The starting design is an antibody Fv modelled against the strands and adjoining loops of the CBM21 domain of rabbit protein phosphatase 1 regulatory subunit 3A.

Starting design: VH: EVQLVQSGAEVKKPGSSVKVSCKASGYNIRFAFISWVRQAPGQGLEWMGEILAATGITYYAQKFQGRVTITADESTSTAYMELSSLRSEDTAVYYCARRLTSGYSLDYWGQGTLVTVSS VL: NFMLTQPHSVSESPGKTVTISCTRSSGSIGSYGAQWYQQRPGSAPTTVIYRDSERPSGVPDRFSGSIDSSSNSASLTISGLKTEDEADYYCQSYDSSDKRLVFGGGTKLTVL

Target: QLQVQKAMLESTEYVPGSTSMKGIIRVLNISFEKLVYVRMSLDDWQTHYDILAEYVPNSCDGETDQFSFKISLVPPYQKDGSKVEFCIRYETSVGTFWSNNNGTNYTLV

Predicted structure:
């Protein structure tokens, strides 16, 4: 998945009752010029928000880097059946790549 | 070669505004912040703020919040810093500098722009 | 919110070694790297150390950087001092909570 999409969601941290969700994105190191962000929707893609992911220091293993992001969850944002969907946008000087969960958006429960 | 070329020196009166430009070449400004740092005569470096041109995201030092506006134009590869309500203590050399989105250092600096605020 | 404290000035003879310290008042000095800039009179700053100890291309290997976690400080060490090393030196750190760069007050290096 990483080799095909050039970026992937590596981990998430969500503590029930917290005001935020944190995530780690792993990207292929294919350019010095990297712009990593998450595009998310709370309303079934009627609107969306872009959240910049920031480089995690000392994360480079020569072939990949990590970037972190934080989504603010403002109560009461949820309605019955509401979900948080997002995908990853990875822009580089050699191309722009979208990363998702095997053809579908990533979701928060 | 990465270069940041700034607009020329300015002399301003108290209460006015100044807008300094920073033209980037040798890289795509979409992939980096442009920071603004000033240095009053005989003083140290003072970070003012930065912009990421791709998104328009700006961060400002609290000291300058409300007086500084940083903008960027991708089509001309140029960033701008505007400082309003000028005072004599704003007399300084103003630098632009690049910060890659993958780092936390300022790797290339413009030549500086002297702004003198005097009656 | 934190401060970076540097000595106001240091001096040493040509051929000798000098170390310039930079102490961070709160939070870890190494969290987002410690950066060092050289500014010769009349010139813009240039980077001599980033990510604690890395040198940009063109910076001689007699410039080195290090971190001391116990004192929460970074150090710039210049060995084999040359007269052209006479300059002001600034350390810099990143404040992730306020999304800002923080400079030390600067150190004037005099080569006697």
């Amino acid at each position: 998945q990483l080799q095909v999409q050039k970026a992937m969601l590596e981990s998430t941290e969500y503590v029930p009752g917290s005001t935020s969700m944190k995530g780690i994105i792993r990207v292929l190191n294919i350019s010095f010029e990297k712009l990593v962000y998450v595009r998310m929707s709370l309303d079934d893609w009627q609107t969306h928000y872009d959240i910049l992911a920031e480089y995690v220091p000392n994360s480079c293993d020569g072939e990949t880097d990590q970037f972190s992001f934080k989504i603010s969850l403002v109560p009461p944002y949820q309605k019955d059946g509401s979900k948080v969907e997002f995908c990853i946008r990875y822009e580089t000087s050699v191309g722009t790549f979208w990363s998702n969960n095997n053809g579908t958006n990533y979701t928060l429960v | 070669e990465v270069q940041l070329v700034q607009s020329g020196a300015e002399v301003k009166k108290p209460g006015s505004s100044v807008k300094v430009s920073c033209k980037a070449s040798g890289y795509n400004i979409r992939f980096a912040f442009i920071s603004w740092v000033r240095q009053a005569p005989g003083q140290g470096l003072e970070w003012m703020g930065e912009i990421l041109a791709a998104t328009g995201i700006t961060y400002y030092a609290q000291k300058f919040q409300g007086r500084v506006t940083i903008t960027a134009d991708e089509s001309t590869s140029t960033a701008y810093m505007e400082l309003s309500s000028l005072r004599s203590e704003d007399t300084a050399v103003y630098y632009c500098a690049r910060r890659l989105t993958s780092g936390y250092s300022l790797d290339y600096w413009g030549q500086g722009t002297l702004v003198t605020v005097s009656s | 919110n934190f401060m970076l404290t540097q000595p106001h000035s240091v001096s040493e003879s040509p051929g000798k070694t000098v170390t310039i310290s930079c102490t961070r008042s709160s939070g870890s000095i190494g969290s987002y790297g410690a950066q060092w800039y050289q500014q010769r009179p009349g010139s813009a700053p240039t980077t001599v150390i980033y990510r604690d100890s890395e040198r940009p291309s063109g910076v001689p290997d007699r410039f080195s950087g290090s971190i001391d976690s116990s004192s929460n400080s970074a150090s710039l060490t210049i060995s084999g001092l040359k007269t052209e090393d006479e300059a002001d030196y600034y350390c810099q750190s990143y404040d992730s909570s306020d999304k800002r760069l923080v400079f030390g007050g600067g150190t004037k290096l005099t080569v006697l």

Binder residues carry H: or L: for the heavy or light chain, target residues have no prefix, and numbering is sequential along each chain. The structures and the effects of every replacement are computed, not measured.

In CDR-H1, H:Phe31 nestles among Glu33, Lys34, Leu35, Glu91, Thr92 and Ser93, while H:Arg30 forms a salt bridge with Glu91, close to the like-charged Arg89. H:Leu52 and H:Ile57 of CDR-H2 rest against the target's Leu52. In CDR-H3, H:Thr101 and H:Tyr104 hydrogen-bond to the backbones of Lys34 and Tyr55, respectively. L:Tyr32 lies against Pro57, and L:Lys99 pairs with Glu54. This is the first baseline, and each round starts from the best design so far.

Together, H:Phe33Leu, H:Ser102Val, L:Ser31Phe and L:Tyr32Phe would impair recognition of the target. True? Not true; predicted recognition stays steady. H:Val102 fits against Lys34, Tyr55 and Phe67, and L:Phe31 against Pro57, where both serines only grazed the target. H:Tyr104 loses its hydrogen bond, however, so gains and losses may cancel.

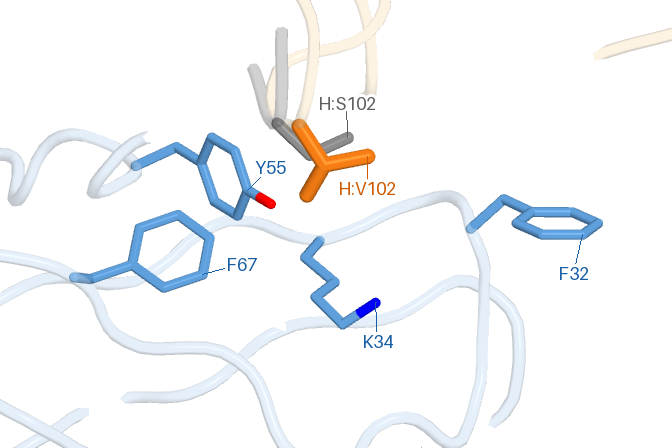
H:Ser102Val near Phe32, Lys34, Tyr55 and Phe67, with the old side chain gray, the new one orange and target residues blue. Throughout, dashed lines are the polar contacts of just the one model drawn; only those that persist from model to model count as bonds in the text.

After H:Thr101Leu, does the binder hold the target more or less avidly? Apparently neither; modelled binding is unchanged. Leucine lacks a hydroxyl and trades the hydrogen bond to Lys34 for nonpolar contact with Lys34 and Leu35, seemingly an even exchange.

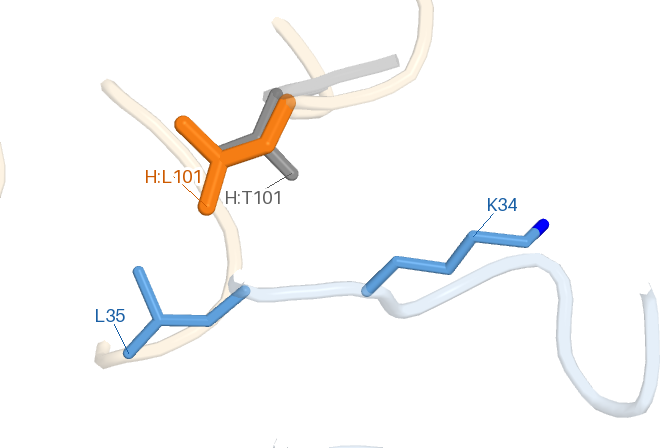
H:Thr101Leu beside Lys34 and Leu35.

What consequence do H:Ser105Ala and L:Ser31Asn have for binding? None is predicted. The CDR-H3 position has no lasting target contact with either side chain, and the asparagine in CDR-L1 merely brushes Pro57, as serine did.

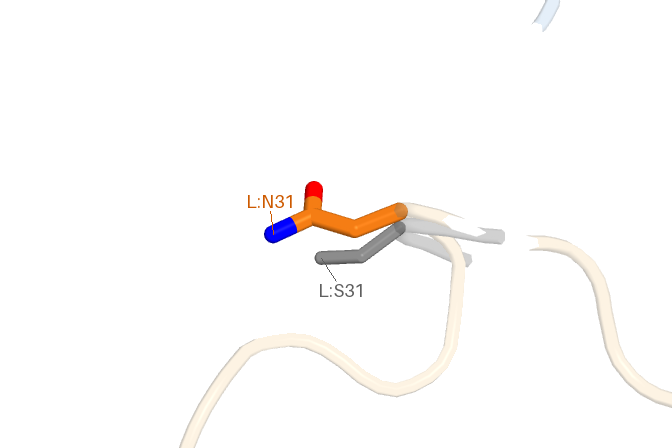
L:Ser31Asn, with no target residue close enough to draw.

Should a variant with H:Phe31Asp, H:Ile57Phe, H:Ser102Trp and L:Tyr32Ile be considered a downgrade from the baseline? Yes, a severe predicted downgrade. No reliable binding arrangement emerges, so new contacts cannot be read. Putting a carboxylate in place of the ring between Glu33 and Glu91 could cause repulsion, but this round isolates no single replacement.

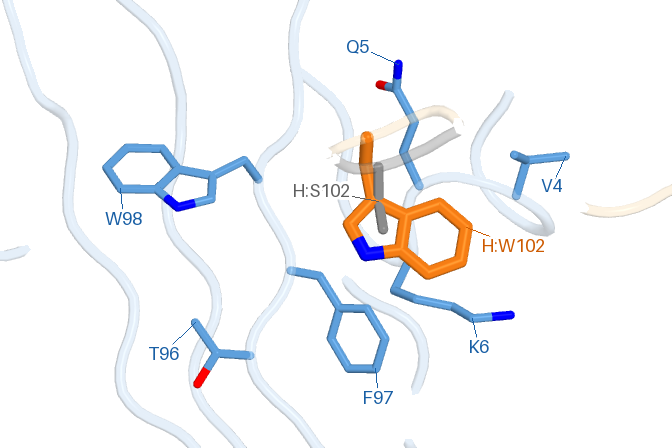
H:Ser102Trp, with the old binder laid onto the new pose, near Gln5, Lys6, Phe97 and Trp98.

Would a variant with H:Phe33Ile, H:Ser102Arg, L:Gly30Ala and L:Asp95Gly outcompete the baseline? No, it is expected to lose badly, and its placement on the target is uncertain. The original residues touch the target lightly at most, so their contacts explain little. As in the previous round, a bulky residue replaces H:Ser102, but its share of the blame is unknown.

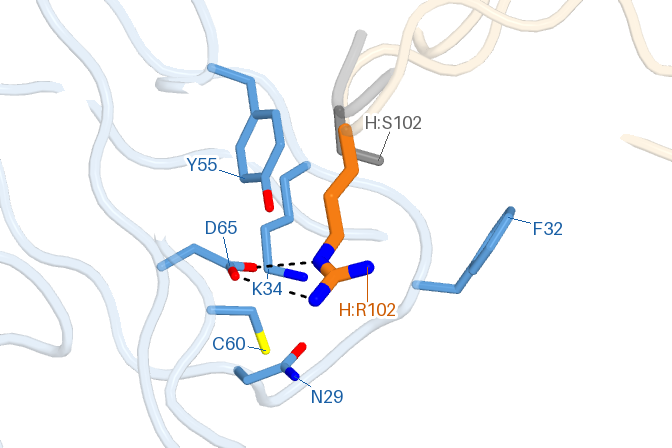
H:Ser102Arg near Phe32, Lys34, Tyr55 and Asp65.

H:Ile29Tyr would impair recognition of the target. True? Not true; recognition is predicted to improve, and the replacement enters the baseline. Neither side chain makes steady contact with the target, although H:Tyr104 now leans on Pro57. An indirect effect through neighbouring H:Arg30 and H:Phe31 is conceivable, but the contacts do not establish it.

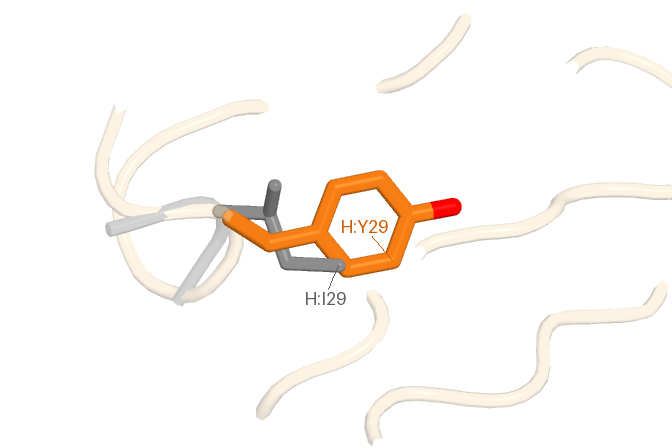
H:Ile29Tyr, with no target residue within drawing range.

After H:Leu100Arg and H:Gly103Ser, does the binder bind more or less avidly? Slightly more avidly, by prediction, and both are carried forward. Neither CDR-H3 position holds the target before or after. Serine may restrain the loop and arginine may suit the nearby acidic residues, but both ideas are conjecture.

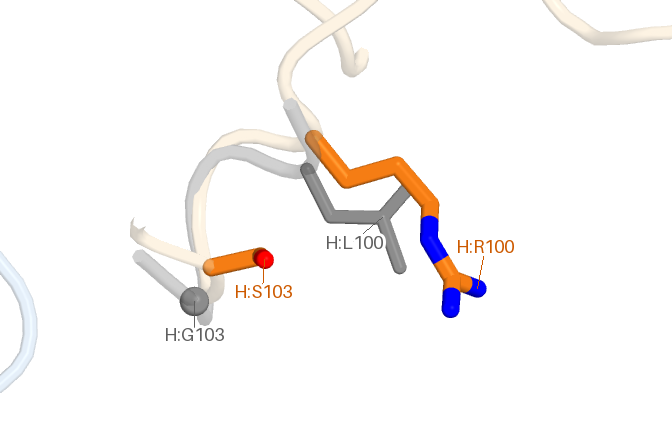
H:Leu100Arg and H:Gly103Ser, with no target residue near enough to show.

What do H:Phe31His and L:Tyr94Asn do to binding? Predicted binding becomes weaker. Histidine hydrogen-bonds to Glu33 and Glu91 but gives up the phenyl ring's contact with Lys34 and Ser93. In CDR-L3, the shorter asparagine loses the hydrogen bond that L:Tyr94 makes to Glu54 in this baseline, and the L:Lys99 salt bridge goes too. Either site could be responsible.

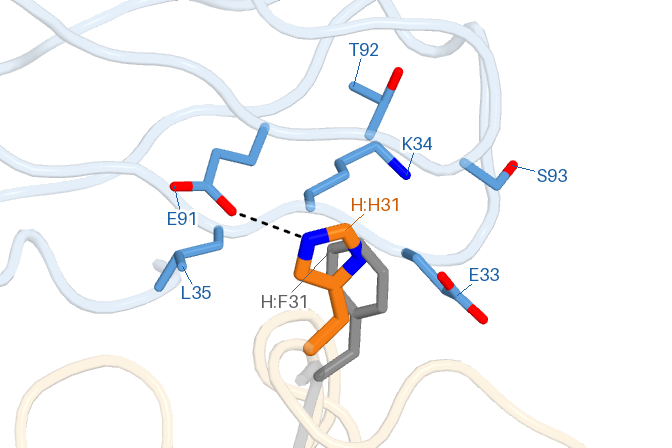
H:Phe31His among Glu33, Lys34, Leu35, Glu91, Thr92 and Ser93.

Is H:Thr101Leu a downgrade when made on the present baseline? No, it is computed to be essentially a lateral move. Leucine exchanges the Lys34 hydrogen bond for contact with Leu35 and Leu52, and H:Arg100 now reaches Phe32 and pairs with Glu33. Contacts lost by H:Phe31 and H:Leu52 may offset this. Threonine stays.

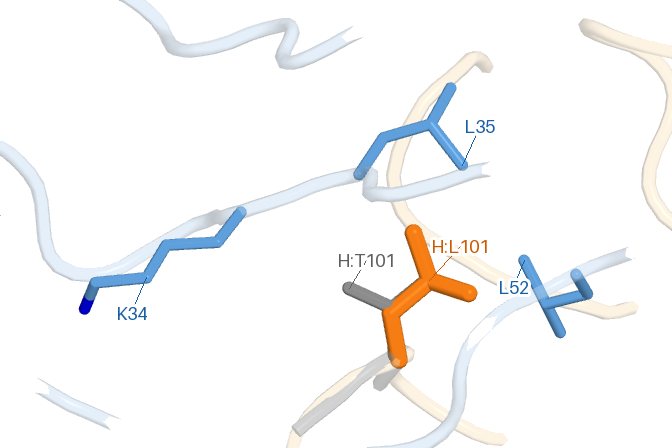
H:Thr101Leu beside Lys34, Leu35 and Leu52.

Would the H:Arg30Val variant outcompete the baseline for the target? No, it is predicted to lose by a wide margin. Short, neutral valine cannot form the salt bridge to Glu91 and only skims Leu35. Because the replacement comes alone, it suggests that this charge pair anchors the interface.

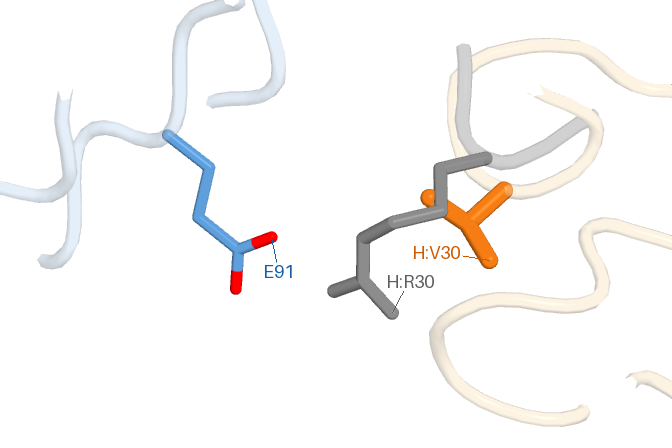
H:Arg30Val beside Glu91.

Combining H:Tyr29Ile, L:Gly30Ala, L:Ser53Thr and L:Glu54Lys would impair recognition. True? Not true; modelled recognition holds steady, and the baseline stands. The CDR-L2 positions stay off the target, and L:Ala30 just grazes Asn58. Undoing H:Tyr29 has no evident cost in this company, perhaps because of new contacts such as a backbone hydrogen bond from H:Asn28 to Glu33.

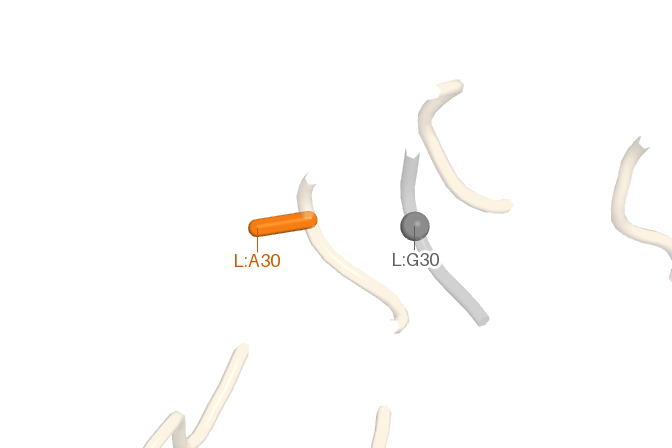
L:Gly30Ala, with no target residue close enough to draw.

After H:Phe31Leu and L:Tyr94Asn, is the target bound more or less avidly? Less avidly, the prediction suggests. Leucine keeps Glu33, Leu35 and Thr92 but misses Lys34, Glu91 and Ser93, and the light chain again loses its hold on Glu54. Since L:Tyr94Asn also accompanied the histidine, it could account for both setbacks.

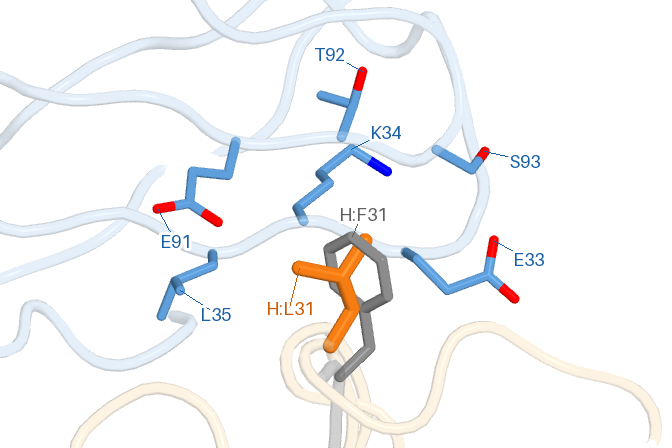
H:Phe31Leu among Glu33, Lys34, Leu35, Glu91, Thr92 and Ser93.

What consequence do H:Ala53Met, H:Ala54Ser, H:Thr55Leu and H:Thr101Leu have for binding? Predicted binding becomes stronger, and all four join the baseline. In CDR-H2, H:Met53 makes no lasting contact, H:Ser54 brushes Leu35, and H:Leu55 offers the Tyr37 ring a more hydrophobic partner than threonine. H:Leu101 gives up the Lys34 hydrogen bond and joins H:Arg30 against Leu35, while H:Arg100 engages Phe32 and Glu33. H:Thr101Leu alone was neutral, so the gain probably needs something in the CDR-H2 replacements.

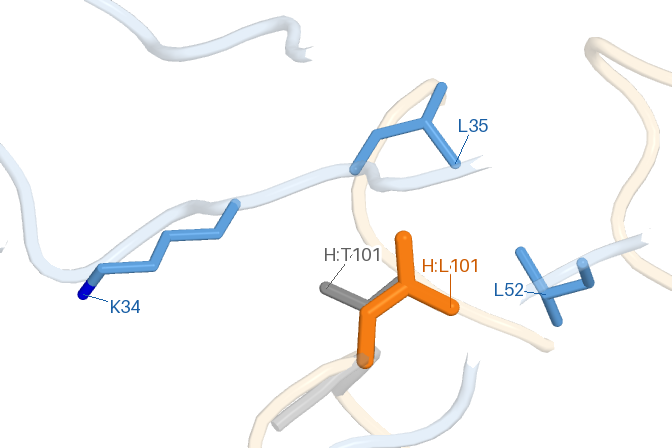
H:Thr101Leu with Lys34, Leu35 and Leu52.

Should L:Asp52Asn count as a downgrade from this baseline? No, it is a predicted sideways step and is not kept. This CDR-L2 position has no steady target partner in either form, which may be why removing its charge matters little.

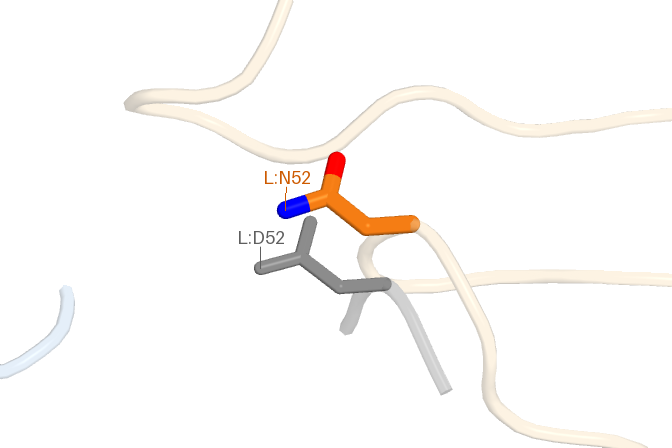
L:Asp52Asn, with no target residue within drawing range.

Would a variant with H:Arg100Leu and H:Leu101Val outcompete the baseline? No, it is expected to lose. H:Leu100 still meets Phe32 but cannot pair with Glu33, and the smaller H:Val101 remains against Leu35. The missing salt bridge is a plausible cost, though this round cannot separate it from the valine's effect.

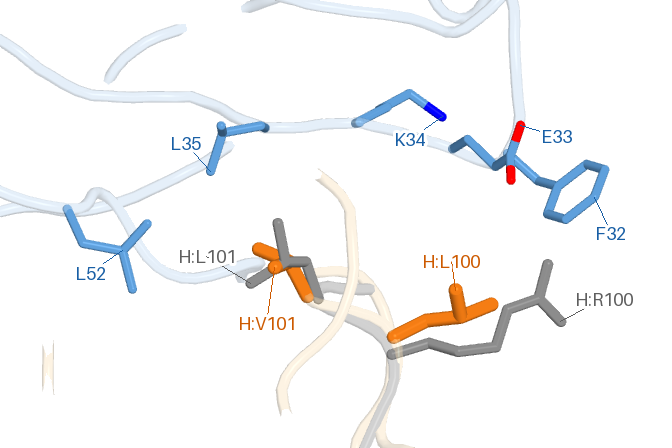
H:Leu101Val and H:Arg100Leu near Phe32, Glu33, Lys34, Leu35 and Leu52.

Making H:Leu55Thr, H:Thr58Ile, H:Arg100Tyr and H:Leu101Val would impair recognition. True? True, predicted recognition suffers. H:Thr55 lets go of Tyr37, H:Tyr100 keeps Phe32 without the Glu33 salt bridge, and H:Val101 makes only glancing contacts. H:Ile58 stays off the target. Looser packing and the lost charge may both contribute.

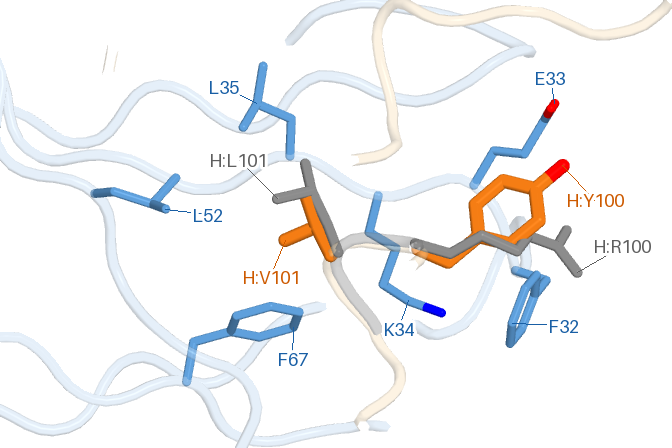
H:Leu101Val and H:Arg100Tyr near Phe32, Glu33, Leu35 and Phe67.

After H:Leu52Phe and L:Tyr32His, does the binder bind more or less avidly? Apparently neither; computed binding looks unchanged, and neither is kept. The larger H:Phe52 spans Leu35 as well as Leu52, but H:Leu55 leaves Tyr37. L:His32 loses the tyrosine's hydrogen bond to Glu54 and most of its contact with Pro57. These shifts seem to balance.

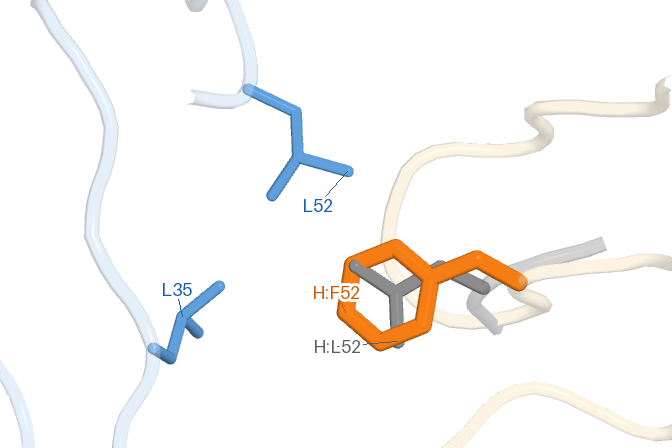
H:Leu52Phe beside the target's Leu35 and Leu52.

How do H:Ser102Tyr and H:Tyr104Ala affect binding? It is predicted to weaken. H:Tyr102 trades serine's hydrogen bond to the Phe32 backbone for bonds to the Val36 and Ala53 backbones, with broad packing that includes Tyr55 and Phe67. H:Ala104, however, abandons both Tyr55 and Pro57. The new tyrosine apparently cannot make up for the old one, or its bulk carries a cost of its own.

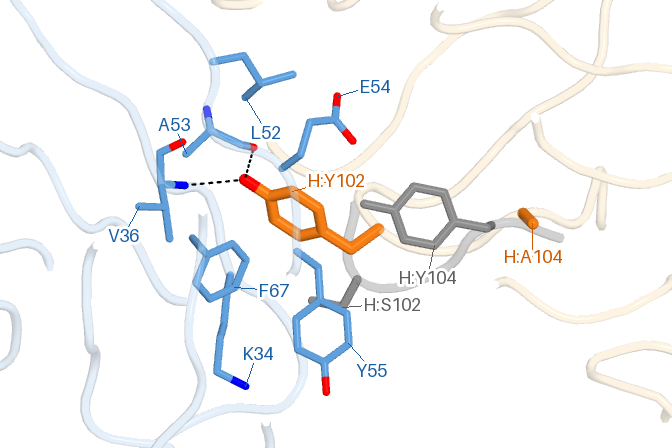
H:Ser102Tyr and H:Tyr104Ala near Val36, Ala53, Tyr55 and Phe67.

Should H:Leu101Val on its own be considered a downgrade? Yes, a predicted downgrade. Valine still touches Leu35, but H:Arg30 loses Leu35, H:Phe31 loses Ser93 and H:Leu52 loses Leu52, suggesting that the shorter side chain changes how the surrounding loops sit. This replacement could also explain the setbacks in the earlier rounds that contain it, leaving the value of the H:Arg100 salt bridge uncertain.

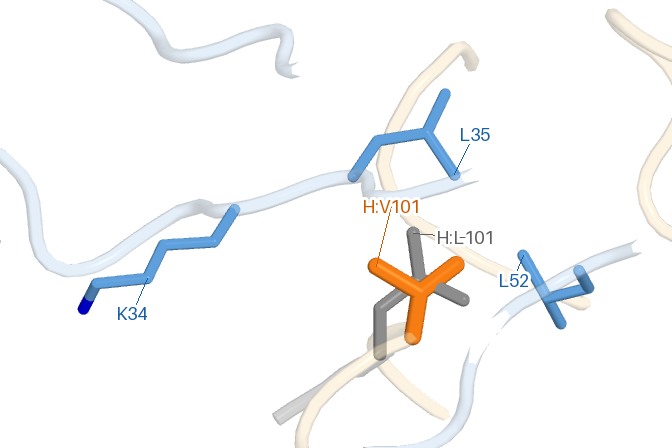
H:Leu101Val beside Lys34, Leu35 and Leu52.

The best design overall carries H:Ile29Tyr, H:Ala53Met, H:Ala54Ser, H:Thr55Leu, H:Leu100Arg, H:Thr101Leu and H:Gly103Ser, with the light chain unchanged. It is predicted to bind far better than the starting design, and confidence in its modelled interface is moderate.

Final design: VH: EVQLVQSGAEVKKPGSSVKVSCKASGYNYRFAFISWVRQAPGQGLEWMGEILMSLGITYYAQKFQGRVTITADESTSTAYMELSSLRSEDTAVYYCARRRLSSYSLDYWGQGTLVTVSS VL: NFMLTQPHSVSESPGKTVTISCTRSSGSIGSYGAQWYQQRPGSAPTTVIYRDSERPSGVPDRFSGSIDSSSNSASLTISGLKTEDEADYYCQSYDSSDKRLVFGGGTKLTVL

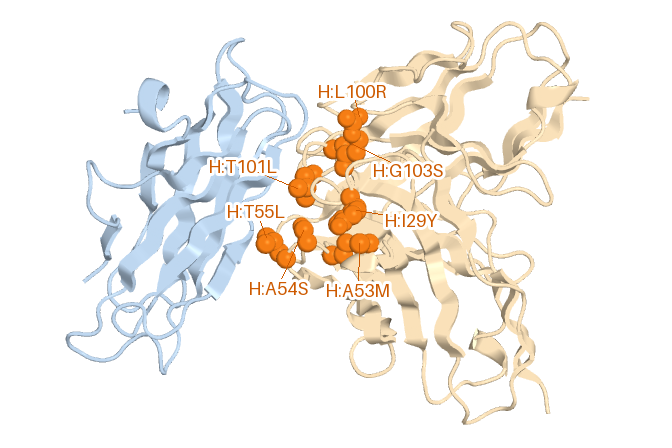
The whole final complex, with the target pale blue, the binder pale orange and side chains that differ from the start as orange spheres.

Against this target, the predictions favor hydrophobic cover for Leu35, Tyr37 and Leu52, bordered by positive partners for the glutamates. The clearest requirement is the long, basic H:Arg30 opposite Glu91. H:Arg100 at Glu33 and L:Lys99 at Glu54 follow the same pattern on weaker evidence. The cover comes from aromatic H:Phe31 and H:Phe33 together with H:Leu52, H:Leu55 and H:Leu101. Along the Glu54 to Pro57 loop, tyrosines supply hydrogen bonds and ring surface through H:Tyr104, L:Tyr32 and L:Tyr94, while the small H:Ser102 bonds to the Phe32 backbone. H:Tyr29 appears to help indirectly.

The predictions argue most directly against valine in place of H:Arg30 or H:Leu101. From combined replacements only, they also discourage giving up H:Phe31, H:Tyr104 or L:Tyr94, and putting a large side chain in place of H:Ser102. They tend not to reward new contacts that come at the expense of established ones.